The target is holo-[acyl-carrier-protein] synthase from Microbacteriaceae.

Target sequence: MMPVHGDAIVPLRWSLATIIRTPSAPHAPRGMRCGELVRSLLLVMTIRTGTDLASVEDVVDAVTAHGERYLDRVFTLRERTDTGDDPERLAARFAGKEAVVKLLRPAPDQAIPLRDVAVVLDAGGAPTVELSGAAAALAESIGCGPIAVSLAHERGLAVATAVALSER

Starting minibinder: SEIVEIMKELLKKIDNSPEYSKKLEKKIQDFMIESDDKEEERNDKLWNFLMYVRSDPDYRERVKEYLKKER

A model of the two together, with the target as the first chain:
């Protein structure tokens, strides 16, 4: 069985191994270089956010009108499995997908399919973000690190907030 | 281009009536869901456009600047 990895949407420049493996001078000074390197990298990073609200009723209406066509067009199989197609949970995924697209800030003429952003549960049941296709390419082009997401829903509304560090 | 002109017209209508934008979003979503797979890239651009103008003033201004340059 081949190990499954590569789901991480972390640009290579963000990996700790890449930072640590920067070639050092033959006579590296004692003690302080790692901390100076980390501070220098943090000074070139910016914080990106995205926030979105979604209506549970809008999801119900779309499923009523279009059935499986809506679900397959908007959500990945993993998102449908994780939510069991529950409208409140689907609305939260929708809000999460849109929050992430807002965080990435595509140009108005870029096509970022919603299915290129998946909000899926990890083994502990926490929401995580997986990027593919055009979304992953955009994230990489801006040096975007891991995207954190938090979801909530209440009273027929779902909200999501996404946060990441990026080089641009 | 044709899609740029569609986007300009939609943005003008959204500016004049925020409640119109929600009904317009639903119509565009219905259109995209029922469209031929061959039109998927156009539909994704329209969906991203709606995200820009629907609920985020910073993105809306970026779209306005983009559209001015496309004249």

Every structure and binding outcome here is a computed prediction, and none has been measured in the lab.

## Round 1: E41A + M51Q + R54H

Predicted affinity with E41A + M51Q + R54H declines steeply from the starting design, which remains the running best. All three swaps sit in binder helix 3. E41 only grazes the target's A111, but M51 rests against target V101 and K102, and R54 forms a salt bridge with target E98. The variant cannot be placed reliably on the target. Making a greasy contact polar and removing a charge pair are both plausible causes.

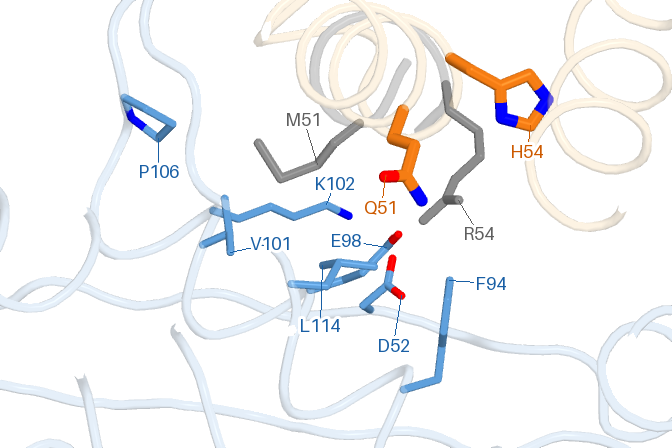
M51Q and R54H overlaid on the earlier pose near target E98, V101 and K102, with old side chains gray, new ones orange and target residues blue. Here and below, any dashes link polar atoms that lie close in one sampled model; some don't hold up in repeat predictions, and the text doesn't count them.

## Round 2: I33V + E34K + R54T

For the I33V + E34K + R54T variant, modelled affinity falls sharply, and no dependable binding pose emerges. In binder helix 2, I33 nestles against target H66, R69 and Y70, while E34 hydrogen-bonds to H66 and pairs with R69. Valine trims the first contact, lysine puts a positive charge near an arginine, and T54 cannot form the salt bridge to target E98. Any of these could contribute, and none is kept.

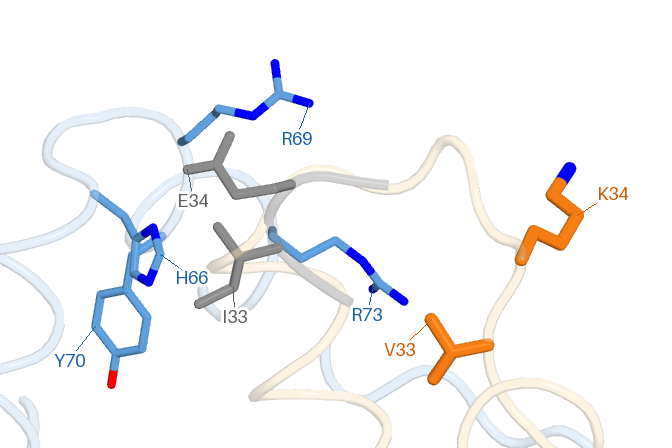
I33V and E34K overlaid on the earlier pose beside target H66, R69, Y70 and R73.

## Round 3: Y52I

The binder bearing Y52I outperforms the running best in the prediction and takes its place. In helix 3, the tyrosine lies along target loop residues P106, A107 and P108 and hydrogen-bonds to the P106 backbone. Isoleucine touches only P106.

Nearby, binder N48 reaches target P106 and binder D56 gains a salt bridge with target R105, although binder S35 and R54 lose their bonds to target R69 and E98. The smaller hydrophobic side chain may let its neighbors settle against the loop.

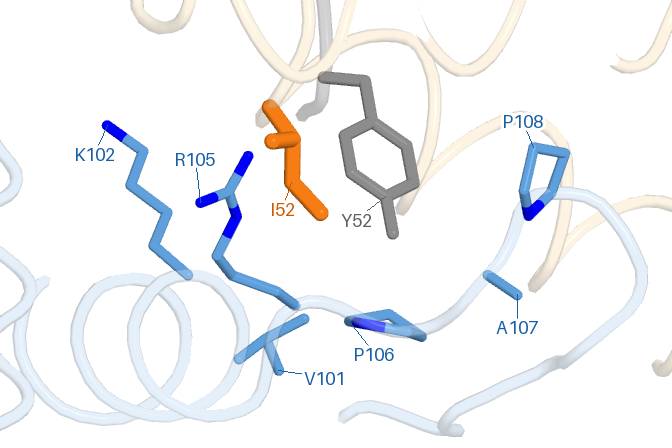
Y52I beside target K102 and the loop from R105 to P108.

## Round 4: R62E

If we introduce R62E, we see tighter predicted binding, and the swap carries forward. In the running best, R62 of binder helix 4 sits close to the target's R105, positive against positive. Glutamate turns that repulsion into a salt bridge, the likely source of the gain. Binder Y59 also comes to rest against R105.

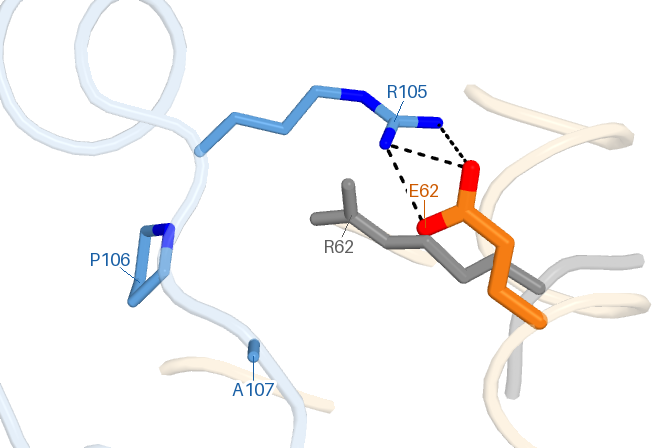
R62E with target R105, P106 and A107.

## Round 5: I14V + W47Y

The computed call on I14V + W47Y is much weaker binding, so both swaps are dropped. W47, in binder helix 3, leans on target F94 and L114 and hydrogen-bonds to E98. I14, in helix 1, has no consistent target contact, though it may support the binder's fold. The variant has no trustworthy pose, so its contacts cannot tell us which swap is responsible.

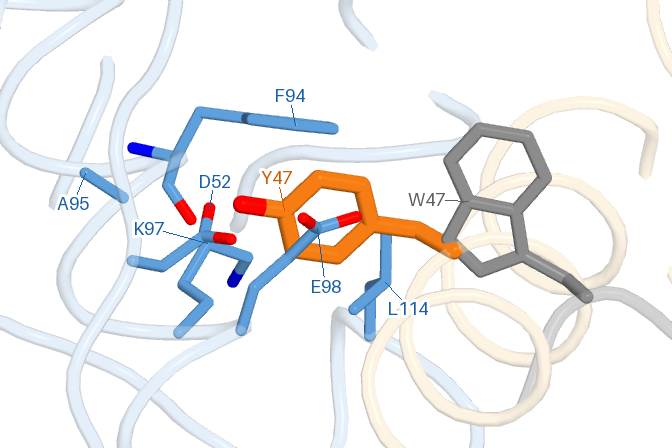
W47Y overlaid on the earlier pose among target F94, E98 and L114.

## Round 6: D44T

Predicted affinity with D44T shows no real departure from the running best, and the swap is not kept. In helix 3, aspartate forms a salt bridge with target R73 and touches P113. Threonine gives up the charge but fits against target A111, I112 and P113. Elsewhere, binder S35 gains backbone hydrogen bonds to target R69 and R73, while binder W47 loses its bond to E98. The gains and losses appear to cancel.

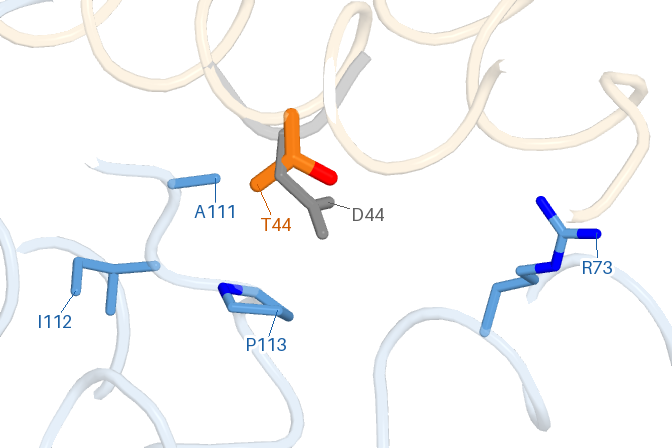
D44T with target R73, A111, I112 and P113.

## Round 7: E40D + D56N

For the E40D + D56N variant, expected affinity falls, and the running best stands. In helix 3, D40 forms a salt bridge with target R73, which E40 simply touches, but binder M32 and D44 lose their contacts with that arginine. In the following loop, neutral N56 only brushes target R105, where D56 has a salt bridge. That lost pair is a reasonable suspect, though the shuffle around R73 may also matter.

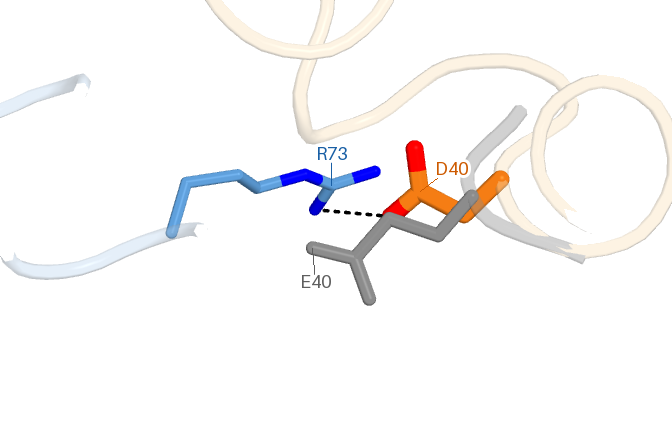
E40D next to target R73.

## Round 8: S35A + M51L

The binder bearing S35A + M51L is predicted to perform like the running best, which stays. Loop residue 35 goes from skimming target R69 to making a backbone hydrogen bond with it, something that needs no serine hydroxyl. L51 meets the same target residues as methionine: E98, V101 and K102. One medium-sized hydrophobic side chain seems able to stand in for another here.

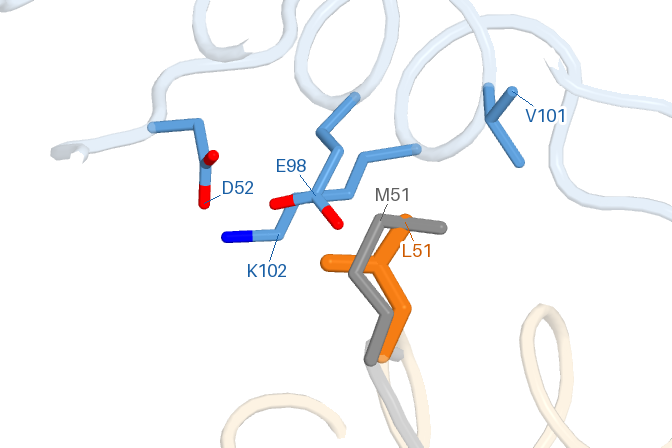
M51L among target D52, E98, V101 and K102.

## Round 9: K45R + M51L

For K45R + M51L, the call is improved predicted binding, and both swaps join the running best. In helix 3, R45 keeps the lysine's contacts with target D109, Q110 and A111 and adds a hydrogen bond to the P108 backbone. L51 again preserves the methionine's contacts, and binder I52 now touches target R105.

Arginine's long reach and hydrogen bond donors suit an exposed loop carbonyl. Since M51L brings no gain alongside S35A, K45R is the likelier contributor, but it is not tested alone.

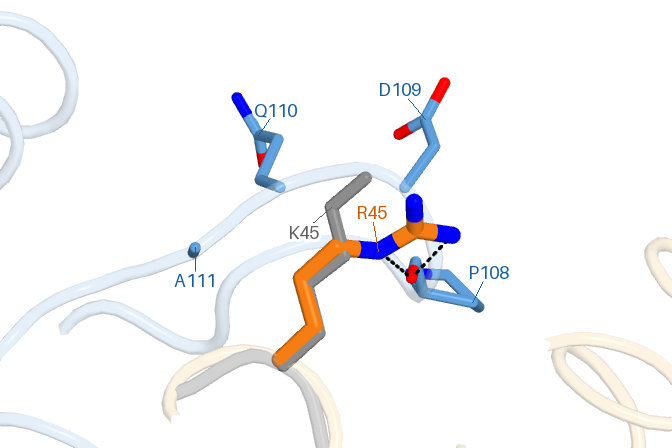
K45R along target P108, D109, Q110 and A111.

## Round 10: I52Y

If we restore the tyrosine with I52Y, modelled binding becomes far looser, so isoleucine stays. I52 fits against target K102, R105 and P106. Tyrosine adds hydrogen bonds to the backbone of target V101 and K102 but loses R105. Binder Y59 also loses its bond to target P106, and binder R45 its contact with Q110. The bulky ring may disturb the fit along the loop by more than its new bonds repay.

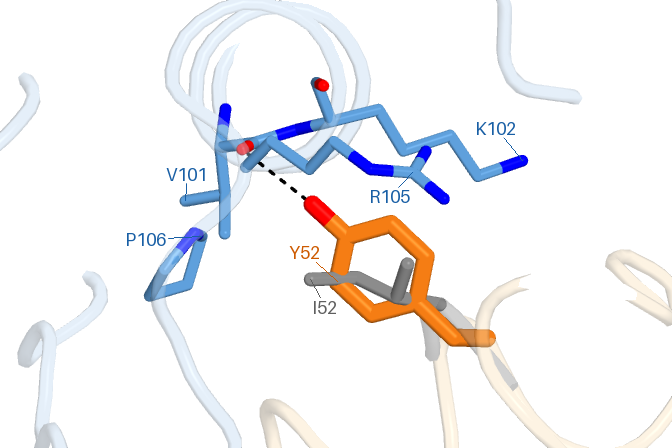
I52Y with target V101, K102, R105 and P106.

## Round 11: I52S

Predicted affinity with I52S drops far below the running best, and the swap is discarded. No convincing pose is found. Small, polar serine probably cannot replace isoleucine's nonpolar contact with target K102, R105 and P106. Together with the tyrosine results, this suggests that the position needs moderate hydrophobic bulk.

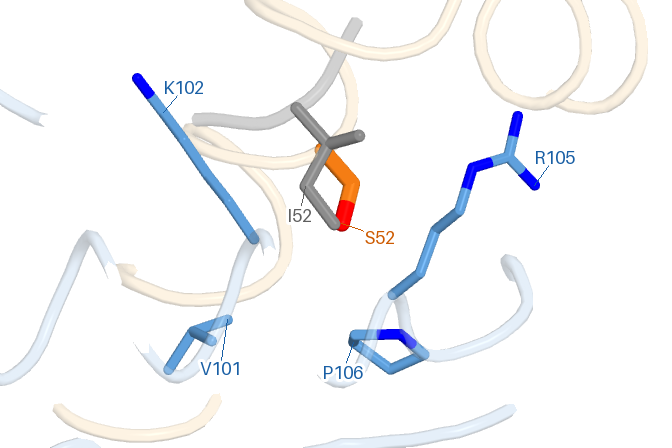
I52S overlaid on the earlier pose near target V101, K102, R105 and P106.

## Round 12: Q29F + M32Y + W47Y

For the Q29F + M32Y + W47Y variant, computed affinity stays level, and nothing carries forward. In helix 2, F29 lies against target Y70 and F94, where glutamine makes little contact. Y32 keeps the methionine's contact with target R73, reaches L114 and hydrogen-bonds to both. Y47 holds on to target E98 and L114 but loses F94.

The added contacts bring no net gain, though they may offset the smaller ring at 47. Tyrosine is evidently tolerable there in this setting.

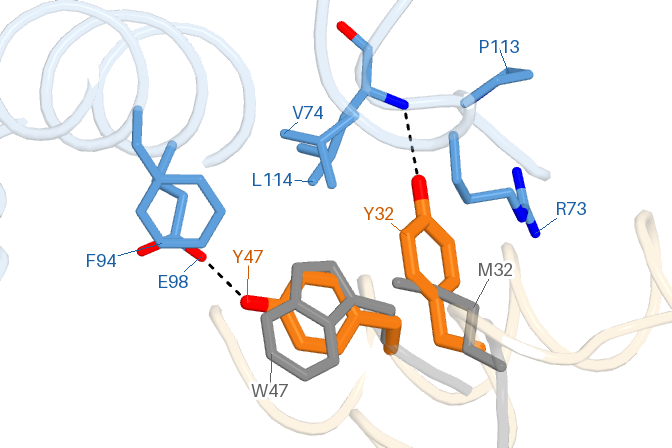
W47Y and M32Y with target R73, F94, E98 and L114.

## Round 13: D56E + Y59V

The binder bearing D56E + Y59V is predicted to underperform the running best and is set aside. E56 keeps the negative charge, yet the longer side chain loses the salt bridge with target R105. In helix 4, V59 still touches R105 but lacks the tyrosine's hydrogen bond to the target P106 backbone. Binder V63 also slips off target P108. New contacts elsewhere, including binder R54 with target E98, apparently do not make up for the weaker hold on this loop.

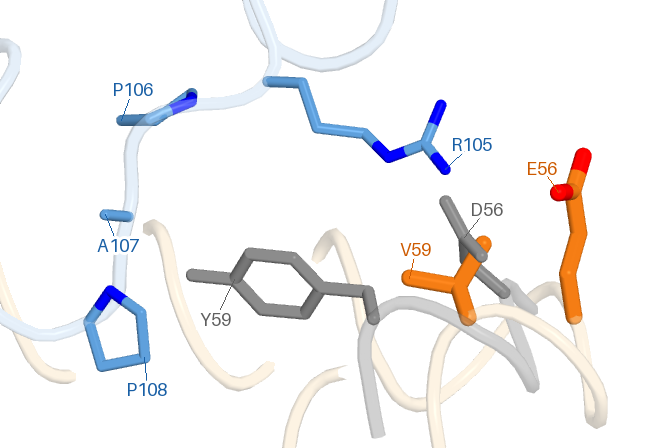
Y59V and D56E beside target R105, P106, A107 and P108.

## Round 14: K22E + W47Y

If we introduce K22E + W47Y, predicted binding holds steady, and the running best is unchanged. K22, in helix 2, makes only glancing contact with target D58, and glutamate has no lasting partner. Y47 again loses target F94 while retaining L114 and the hydrogen bond to E98. This second tolerated appearance of W47Y points to I14V, or the combination, as the trouble in round 5.

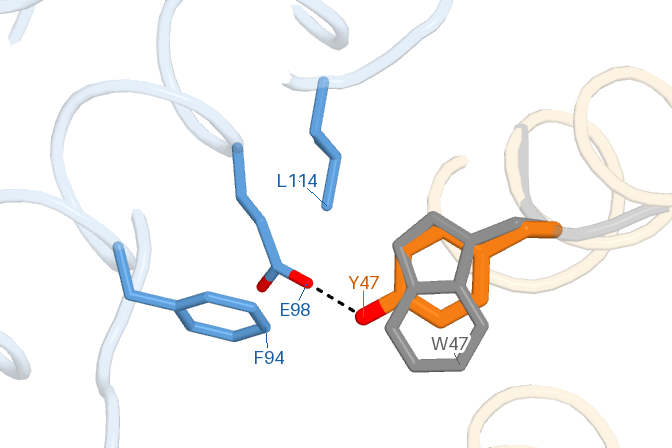
W47Y with target F94, E98 and L114.

## Round 15: M32Y + D44T + Y66W

The computed call on M32Y + D44T + Y66W is stronger binding, making this the running best. Y32 has less contact with target R73 than methionine does, and T44 again trades the R73 salt bridge for a fit against target A111, I112 and P113. In helix 4, W66 covers target P108 and D109, as tyrosine does. Elsewhere, binder M7 reaches target P108 and binder K26 pairs with target D58.

A broader ring against proline could help, but no swap can take the credit alone. D44T by itself is neutral in round 6.

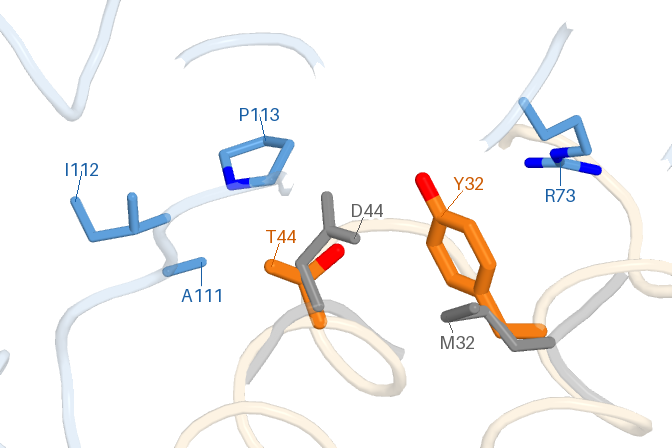
D44T and M32Y with target R73, A111, I112 and P113.

## Round 16: F49I

Predicted affinity with F49I declines from the running best, so phenylalanine stays. F49, in helix 3, has no stable contact with the target. Isoleucine gains one with target P108, while binder M7 loses its own. That exchange does not clearly explain the decline, though the ring may help brace the binder's helices.

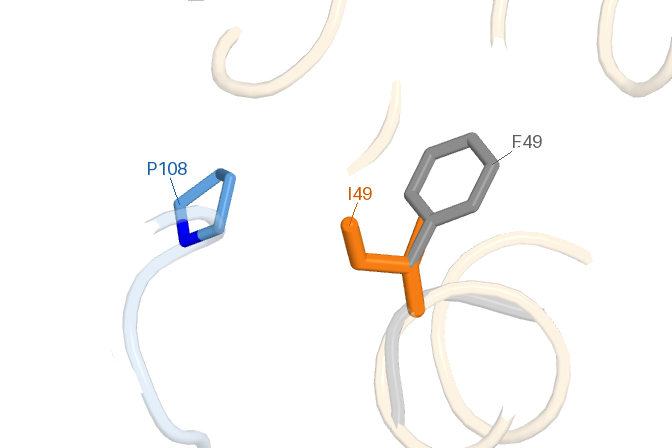
F49I next to target P108.

## The overall best design

The round 15 design is the overall best, with far better predicted binding than the start. It carries M32Y + D44T + K45R + M51L + Y52I + R62E + Y66W.

Final sequence: SEIVEIMKELLKKIDNSPEYSKKLEKKIQDFYIESDDKEEERNTRLWNFLLIVRSDPDYREEVKEWLKKER

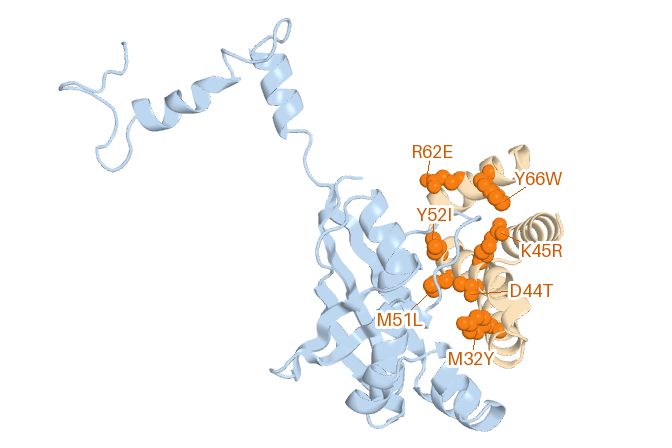
The final complex, with the target pale blue, the binder pale orange and side chains that differ from the start as orange spheres.

## What this target wants

The predictions favor a close fit along the target loop from R105 to P113. The clearest lessons come from single swaps: a medium-sized hydrophobic isoleucine at binder position 52, and a negative charge at 62 facing target R105. The best design also holds this loop with aspartate at 56, hydrogen bonds from binder R45, N48 and Y59 to the target backbone, and an aromatic ring at 66 against target P108.

Against the target helix bearing E98, the favored designs place an aromatic hydrogen bond donor at binder position 47 and leucine or methionine at 51. They also retain binder D30, I33 and E34 around target H66.

The predictions argue against tyrosine or serine at binder position 52, a positive charge at 62 and isoleucine at 49. Evidence from combined swaps is less certain, but suggests caution about changing binder I14, I33, R54, D56 or Y59, making 51 polar or reversing the charge at 34. Extra contacts alone do not guarantee better predicted binding, so check what each swap does to its neighbors.